# Substitutions in a minibinder against a Bacillaceae UPF0342 protein

The target was the UPF0342 protein GCM10007380_26370, from Bacillaceae.

Target sequence: MSVNIHDIAYSLQNALNEHPDLKNLQSLYAQILADPNAKPLFSEFQNFQMTMQQKMMQGAQISPEESTQAQALMAKVSQNPLISNLMQAEQRMNLVIQDLNKIIMKPLEDLYSSLNR

Starting minibinder sequence: SSSDLVREANLILQELAKEAVENGISAEELIKELSEIVKEFIRLLIEEAKKGNPFAKQQAPEHIQQVFKLFYFAMLQYEVLKREKEKKS

Predicted starting complex, target first:
């Protein structure tokens, strides 16, 4: 009973569902979509993220005009409590997921490292 | 490893945002510097995937996405700290 790897994985899933930052993300997303000020700002932020991601993947440099636009948007985002709180919860949850993934994948990572000689 | 690269990027970008506030560096200048570091880490993640490590290859898209998020987390930190510094002065 205690050694079934899938039972352990489902127990981990249950713990993640109860994680306060995951609950915060779910609640904040719903609040943003219902807020007439946060919703359009969040949409603008998401579009900007996609544009900047694409630009950086291409190796392009950010122009002075793009840098000014990014600063103005980030200032607005940081002052919106719903969006700012969402980003902070995302940051904390991102670290949790990174740690869990590293732990889970460690045995496979070690195996493949030993074979790539 | 590729997960170690993501963790290193997080530490560097967060520290850079803090130093920028302390040294009076403009948001525009910080954005340029952060973007160059993000591009460098994306390059490193892609090179790790090319070495034939199936783990790094499988996780490269997710790790690249995580590095993009670090850019915005660093800018958020900069804005928050800058506001706090202005309140104290």
């Amino acid at each position: 009973m205690s050694v079934n790897i899938h039972d352990i994985a489902y127990s981990l899933q249950n713990a993640l569902n109860e994680h306060p930052d995951l609950k915060n993300l779910q609640s904040l997303y719903a609040q943003i979509l219902a807020d007439p000020n946060a919703k359009p700002l969040f949409s603008e932020f998401q579009n900007f993220q996609m544009t900047m991601q694409q630009k950086m993947m291409q190796g392009a440099q950010i122009s002075p005009e793009e840098s000014t636009q990014a600063q103005a948007l980030m200032a607005k985002v940081s002052q919106n409590p719903l969006i700012s709180n969402l980003m902070q919860a995302e940051q904390r949850m991102n670290l949790v997921i990174q740690d869990l993934n590293k732990i889970i994948m460690k045995p496979l990572e070690d195996l493949y490292s030993s074979l790539n000689r | 490893s590729s997960s170690d690269l993501v963790r290193e990027a997080n530490l560097i970008l967060q520290e850079l945002a803090k130093e920028a506030v302390e040294n009076g560096i403009s948001a525009e200048e910080l954005i340029k510097e952060l973007s160059e570091i993000v591009k460098e880490f994306i390059r490193l993640l892609i090179e790790e995937a090319k070495k034939g490590n199936p783990f790094a290859k499988q996780q490269a898209p997710e790790h690249i996405q995580q590095v993009f998020k670090l850019f915005y987390f660093a800018m958020l930190q900069y804005e928050v700290l800058k506001r706090e510094k202005e309140k104290k002065s």

All structures and binding outcomes described here were predicted by a model, and none was measured experimentally.

## Binder helices 2 and 3 and their connecting loop

The first candidate carried E79T, in binder helix 3, where the glutamate had rested against target M74, A75 and S78. The prediction was no change in binding, so the starting design remained the parent, the design on which further substitutions were made. Threonine only grazed the same residues, suggesting that close contact here contributed little.

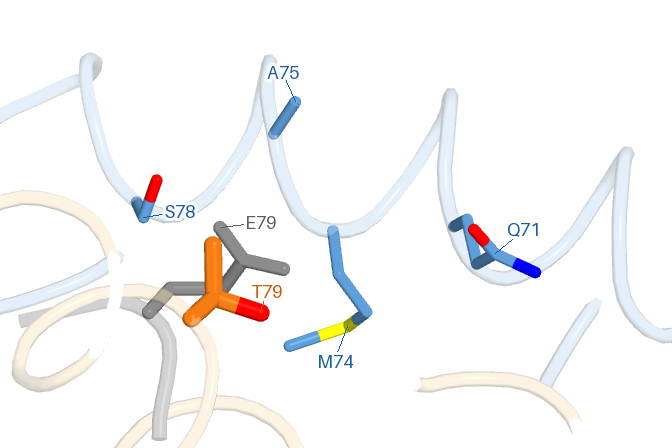
E79T, with the old side chain in gray, the new one in orange, and target Q71, M74, A75 and S78 in blue. These views use one predicted model apiece and draw its polar contacts as dashes; the text follows the consensus of the predictions, so the two can differ.

G52A added a methyl group to a loop glycine that lightly touched target N116. Predicted affinity went down. The alanine brushed target Y112 instead, and nearby binder F55 lost its contact with target M105. Glycine may have allowed a loop conformation that alanine adopted less easily.

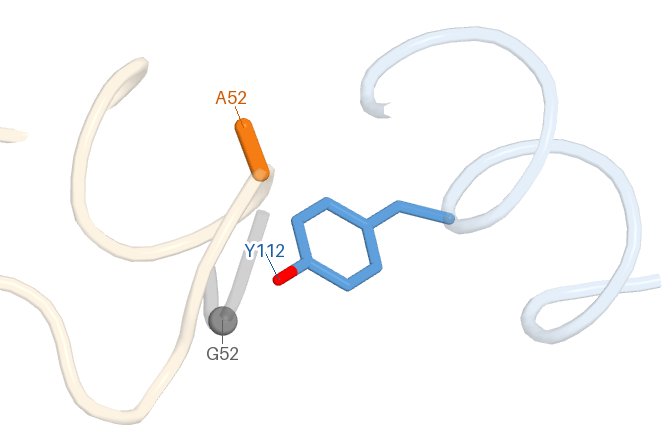
G52A near target Y112, with the old binder laid onto the new pose.

V38Y replaced a helix 2 valine that lay against target M56. This variant was expected to bind far less tightly than the parent. Tyrosine still met M56, but binder K39 lost its hydrogen bond to the backbone of target G59, and binder F68 lost contact with target M57. The large ring probably displaced its neighbours from a closely fitted patch.

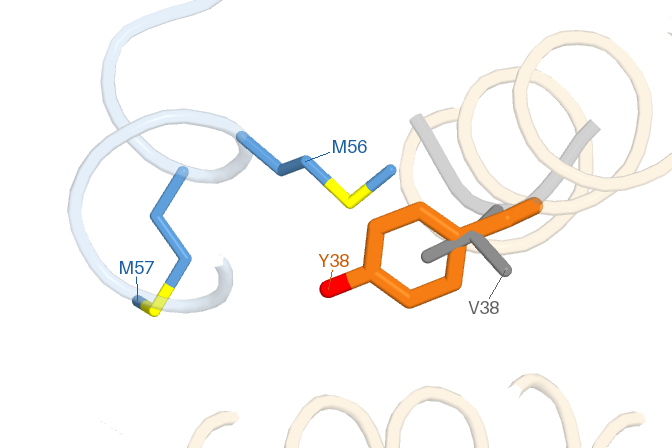
V38Y beside target M56 and M57.

F73E put an acid in place of a helix 3 ring that contacted target M87, E90 and Q91. The result was a worse predicted binder. Of those partners, glutamate kept only Q91. Loss of nonpolar surface was a likely cause, perhaps compounded by repulsion from target E90.

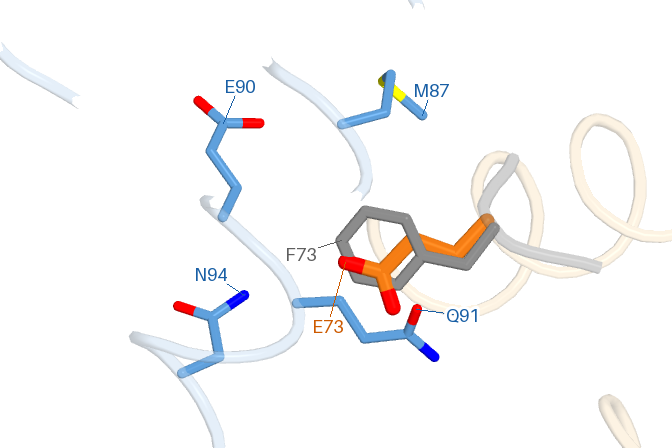
F73E with target M87, E90, Q91 and N94.

A27P altered an alanine near the start of helix 2 that touched target Q71. Computed affinity held steady, and the parent was retained. Proline preserved the contact and was probably tolerated because the first turn of a helix does not need its missing amide hydrogen.

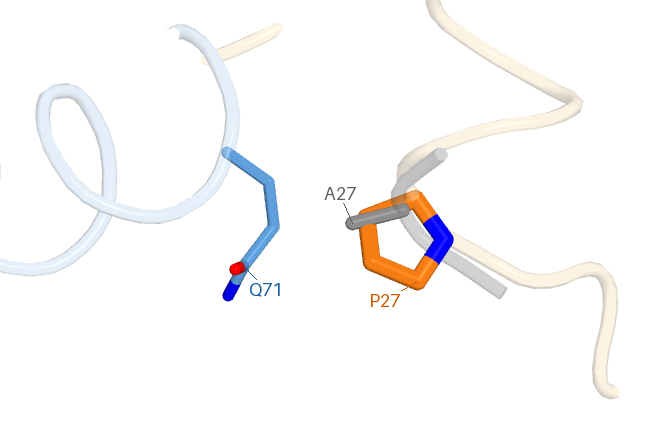
A27P beside target Q71.

N53D introduced a charge at a loop asparagine in marginal contact with target Y112. The variant was predicted to bind about as well as the parent. Aspartate found no consistent partner on the target, but there had apparently been little to lose.

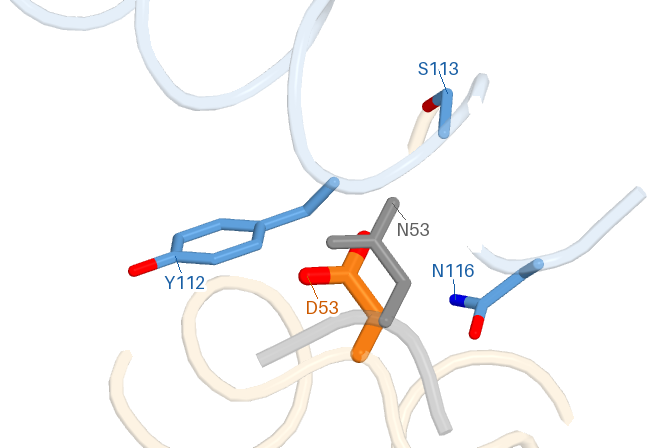
N53D with target Y112, S113 and N116.

F55L exchanged the ring near the start of helix 3, which lay on target M105, for a branched aliphatic chain. The model indicated no change in binding, and the substitution was not kept. Leucine reached target M105, L108, E109 and Y112, so a wider set of contacts did not in itself mean higher predicted affinity.

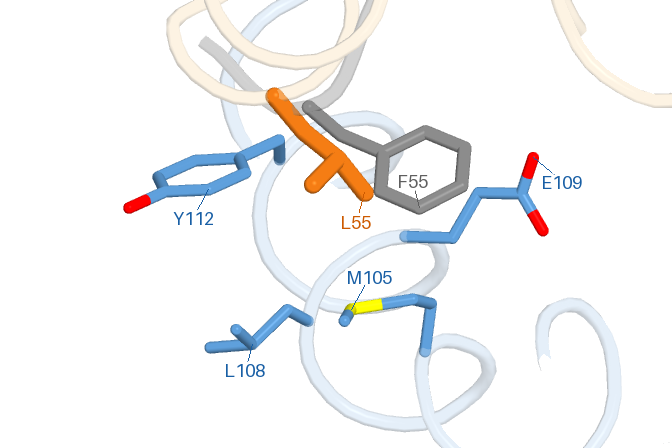
F55L among target M105, L108, E109 and Y112.

## The margins of the interface

I46R placed arginine late in helix 2, where isoleucine had made no consistent contact with the target. Predicted affinity went up, and this candidate became the parent. The arginine only brushed target M57, while binder I42 gained contact with target M56 and binder I64 with target M57. The benefit may have come indirectly from closer seating around these methionines, since the arginine's own contact did not explain it.

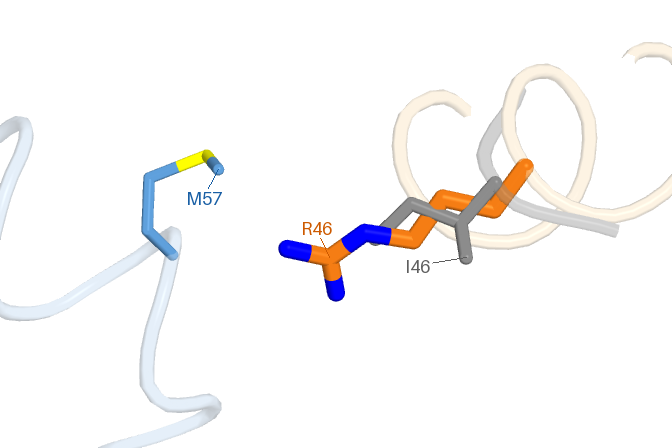
I46R beside target M57.

S3I, made on the I46R parent, enlarged a helix 1 serine that grazed target K102 and E109. The variant was expected to bind about as tightly as the parent and was not carried forward. Isoleucine lay against target N101, K102 and M105, but binder Q66 lost contact with target Q98. The gains and the loss may have offset each other.

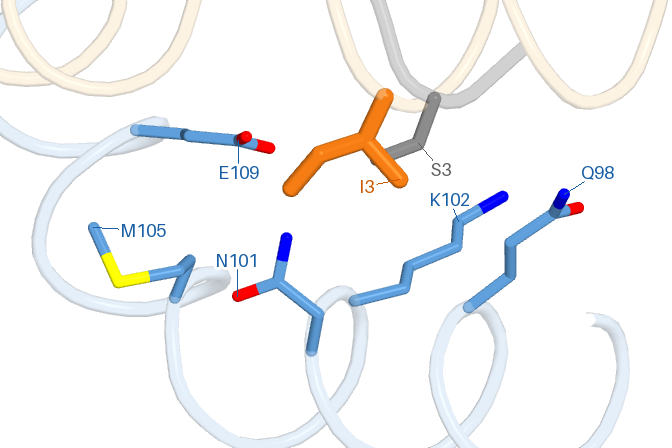
S3I with target Q98, N101, K102, M105 and E109.

P54D replaced the proline at the start of helix 3, which rested on target Y112. The computed outcome was no change in binding. Aspartate made no lasting contact with the target, which suggested that the pairing of the proline and tyrosine rings was dispensable.

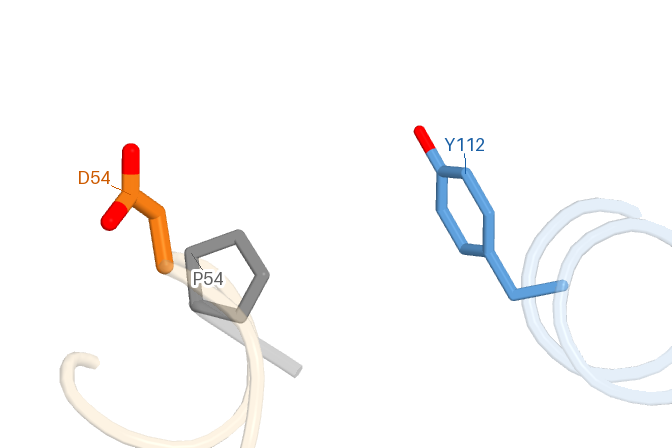
P54D near target Y112.

K51S shortened a loop lysine whose backbone formed a hydrogen bond with target N116. Under this substitution, modelled affinity held steady. The hydrogen bond gave way to a glancing contact with N116, and had perhaps been worth little at an edge where water could replace it.

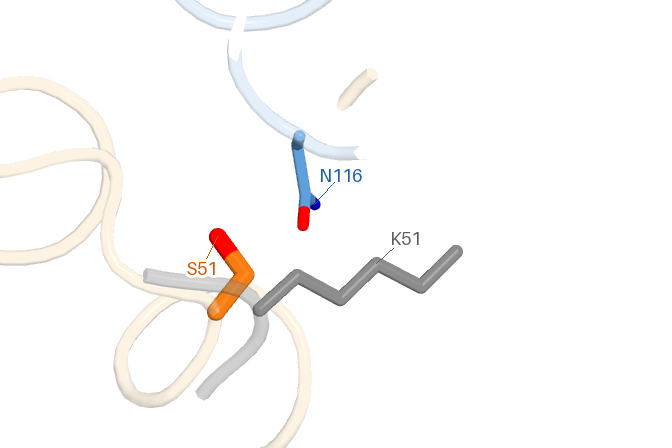
K51S near target N116.

## The helical faces meeting target residues 45 to 91

K39Q removed the charge from a helix 2 lysine that contacted target M56 and G59 and donated hydrogen bonds to the backbone of target G59 and A60. The variant was predicted to bind as well as the parent, which was retained. Glutamine still lay against M56 and G59 and kept the bond to A60, so a long, neutral donor appeared sufficient.

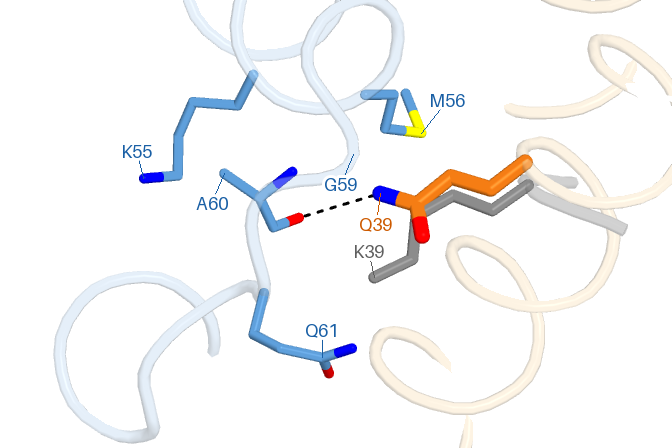
K39Q with target K55, M56, G59, A60 and Q61.

I31R introduced arginine at a helix 2 isoleucine seated against target A70 and Q71. It gave a far worse predicted binder. Arginine reached target I62 instead and formed a hydrogen bond with target S67. Meanwhile, binder S35 lost contact with target M56 and I62, and binder K39 lost its bond to the backbone of target G59. Accommodating the long, charged chain probably unseated this stretch of helix, at a cost the new bond could not repay.

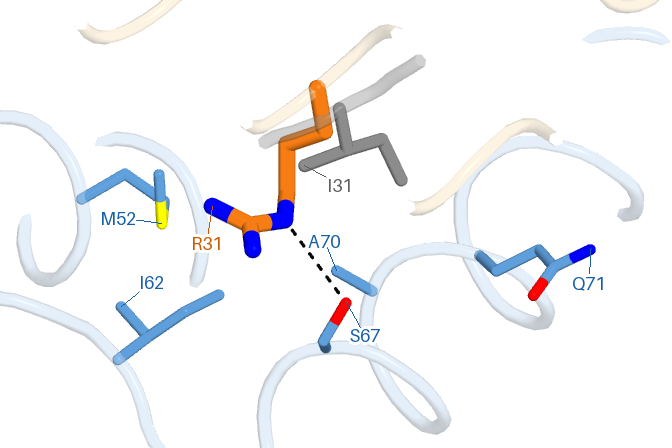
I31R among target M52, I62, S67, A70 and Q71.

Y72D replaced a helix 3 tyrosine that contacted target F48, Q49 and Q53, with hydrogen bonds to Q53 and the backbone of Q49. Predicted affinity rose, and I46R/Y72D became the parent. Aspartate lay against target F45 and Q49 and formed a hydrogen bond with the Q49 side chain, while binder Q66 gained contact with target N94. A carboxylate is a good acceptor for a glutamine amide, and the smaller residue may also have let helix 3 settle more favorably.

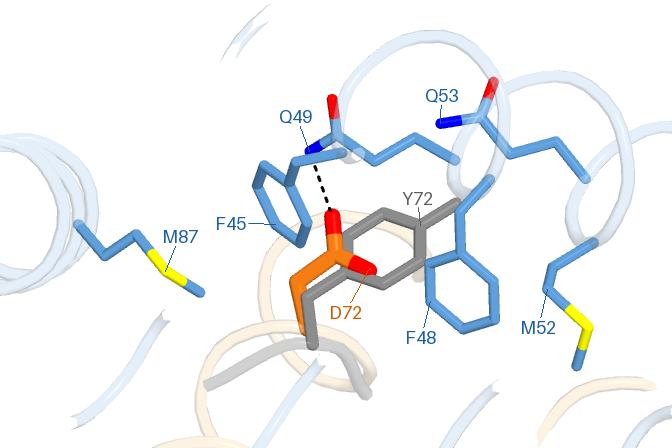
Y72D with target F45, F48, Q49, M52, Q53 and M87.

F73A removed the adjacent ring, which in the new parent touched target Q88 and Q91. The variant was expected to bind far less tightly than the parent. The model could not place it reliably on the target, so its contacts could not be interpreted. Together with F73E, the result suggested that this position needed a large nonpolar surface, which neither alanine nor glutamate supplied.

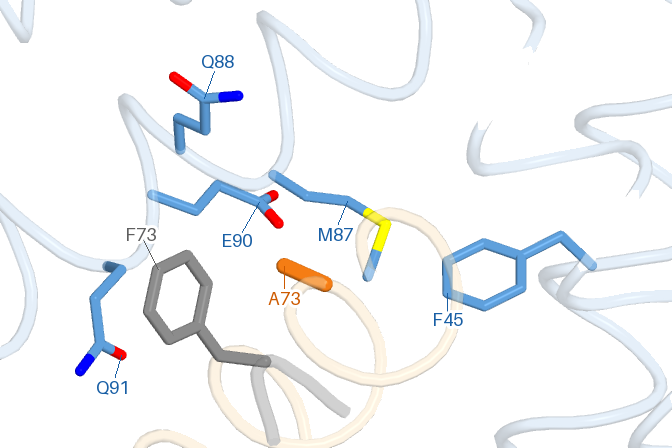
F73A laid onto the earlier design's pose, with target F45, M87, Q88, E90 and Q91.

S35D put a carboxylate at a helix 2 serine that sat against target M56 and I62. The prediction was a worse binder. Aspartate kept I62 but lost M56, and binder K39 again lost its hydrogen bond to the backbone of target G59. A larger, charged group was probably ill suited to these nonpolar neighbours.

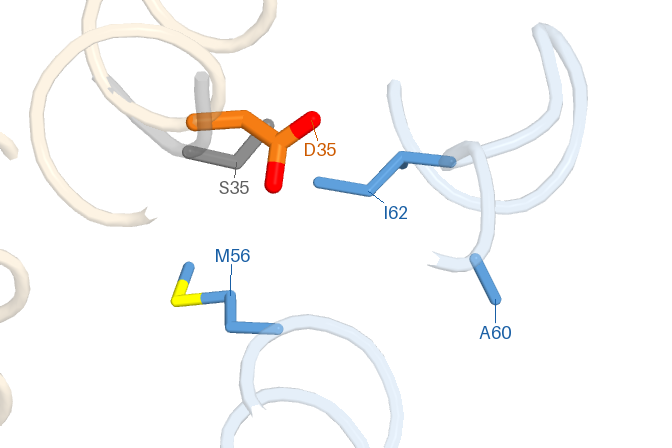
S35D beside target M56, A60 and I62.

## The interface as a whole

The best design was I46R/Y72D, which was predicted to bind far better than the starting minibinder.

Final sequence: SSSDLVREANLILQELAKEAVENGISAEELIKELSEIVKEFIRLLREEAKKGNPFAKQQAPEHIQQVFKLFDFAMLQYEVLKREKEKKS

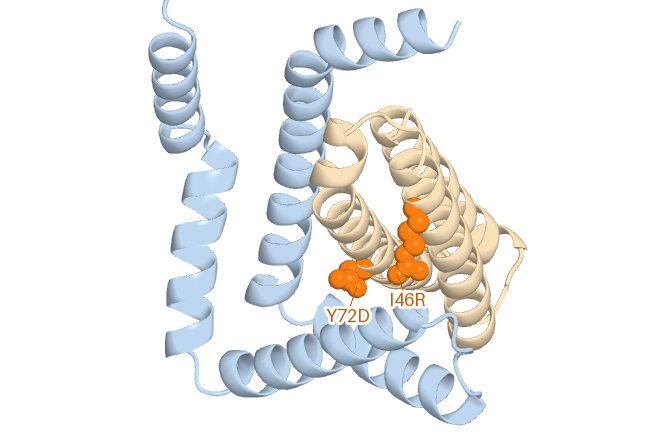
The final complex, with the target in pale blue, the binder in pale orange, and the I46R and Y72D side chains as orange spheres.

In the predictions, binder helices 2 and 3 carried the interface. Along helix 2, the model favored isoleucine at position 31 against target A70 and Q71, a small uncharged residue at 35 against target M56 and I62, and a compact hydrophobic residue at 38 against M56. Position 39 accepted either lysine or glutamine as a donor to the target backbone, and arginine was preferred to isoleucine at 46. Along helix 3, the predictions favored a short acidic acceptor at position 72, facing target Q49, beside a large hydrophobic ring at 73, facing target Q91.

The substitutions tried at binder positions 3, 27, 51, 53, 54, 55 and 79 made little predicted difference, even when they added contacts. The predictions argued against adding bulk or charge to the closely fitted face of helix 2, as in I31R, S35D and V38Y, against replacing the binder's loop G52 with alanine, and against giving up its F73 ring.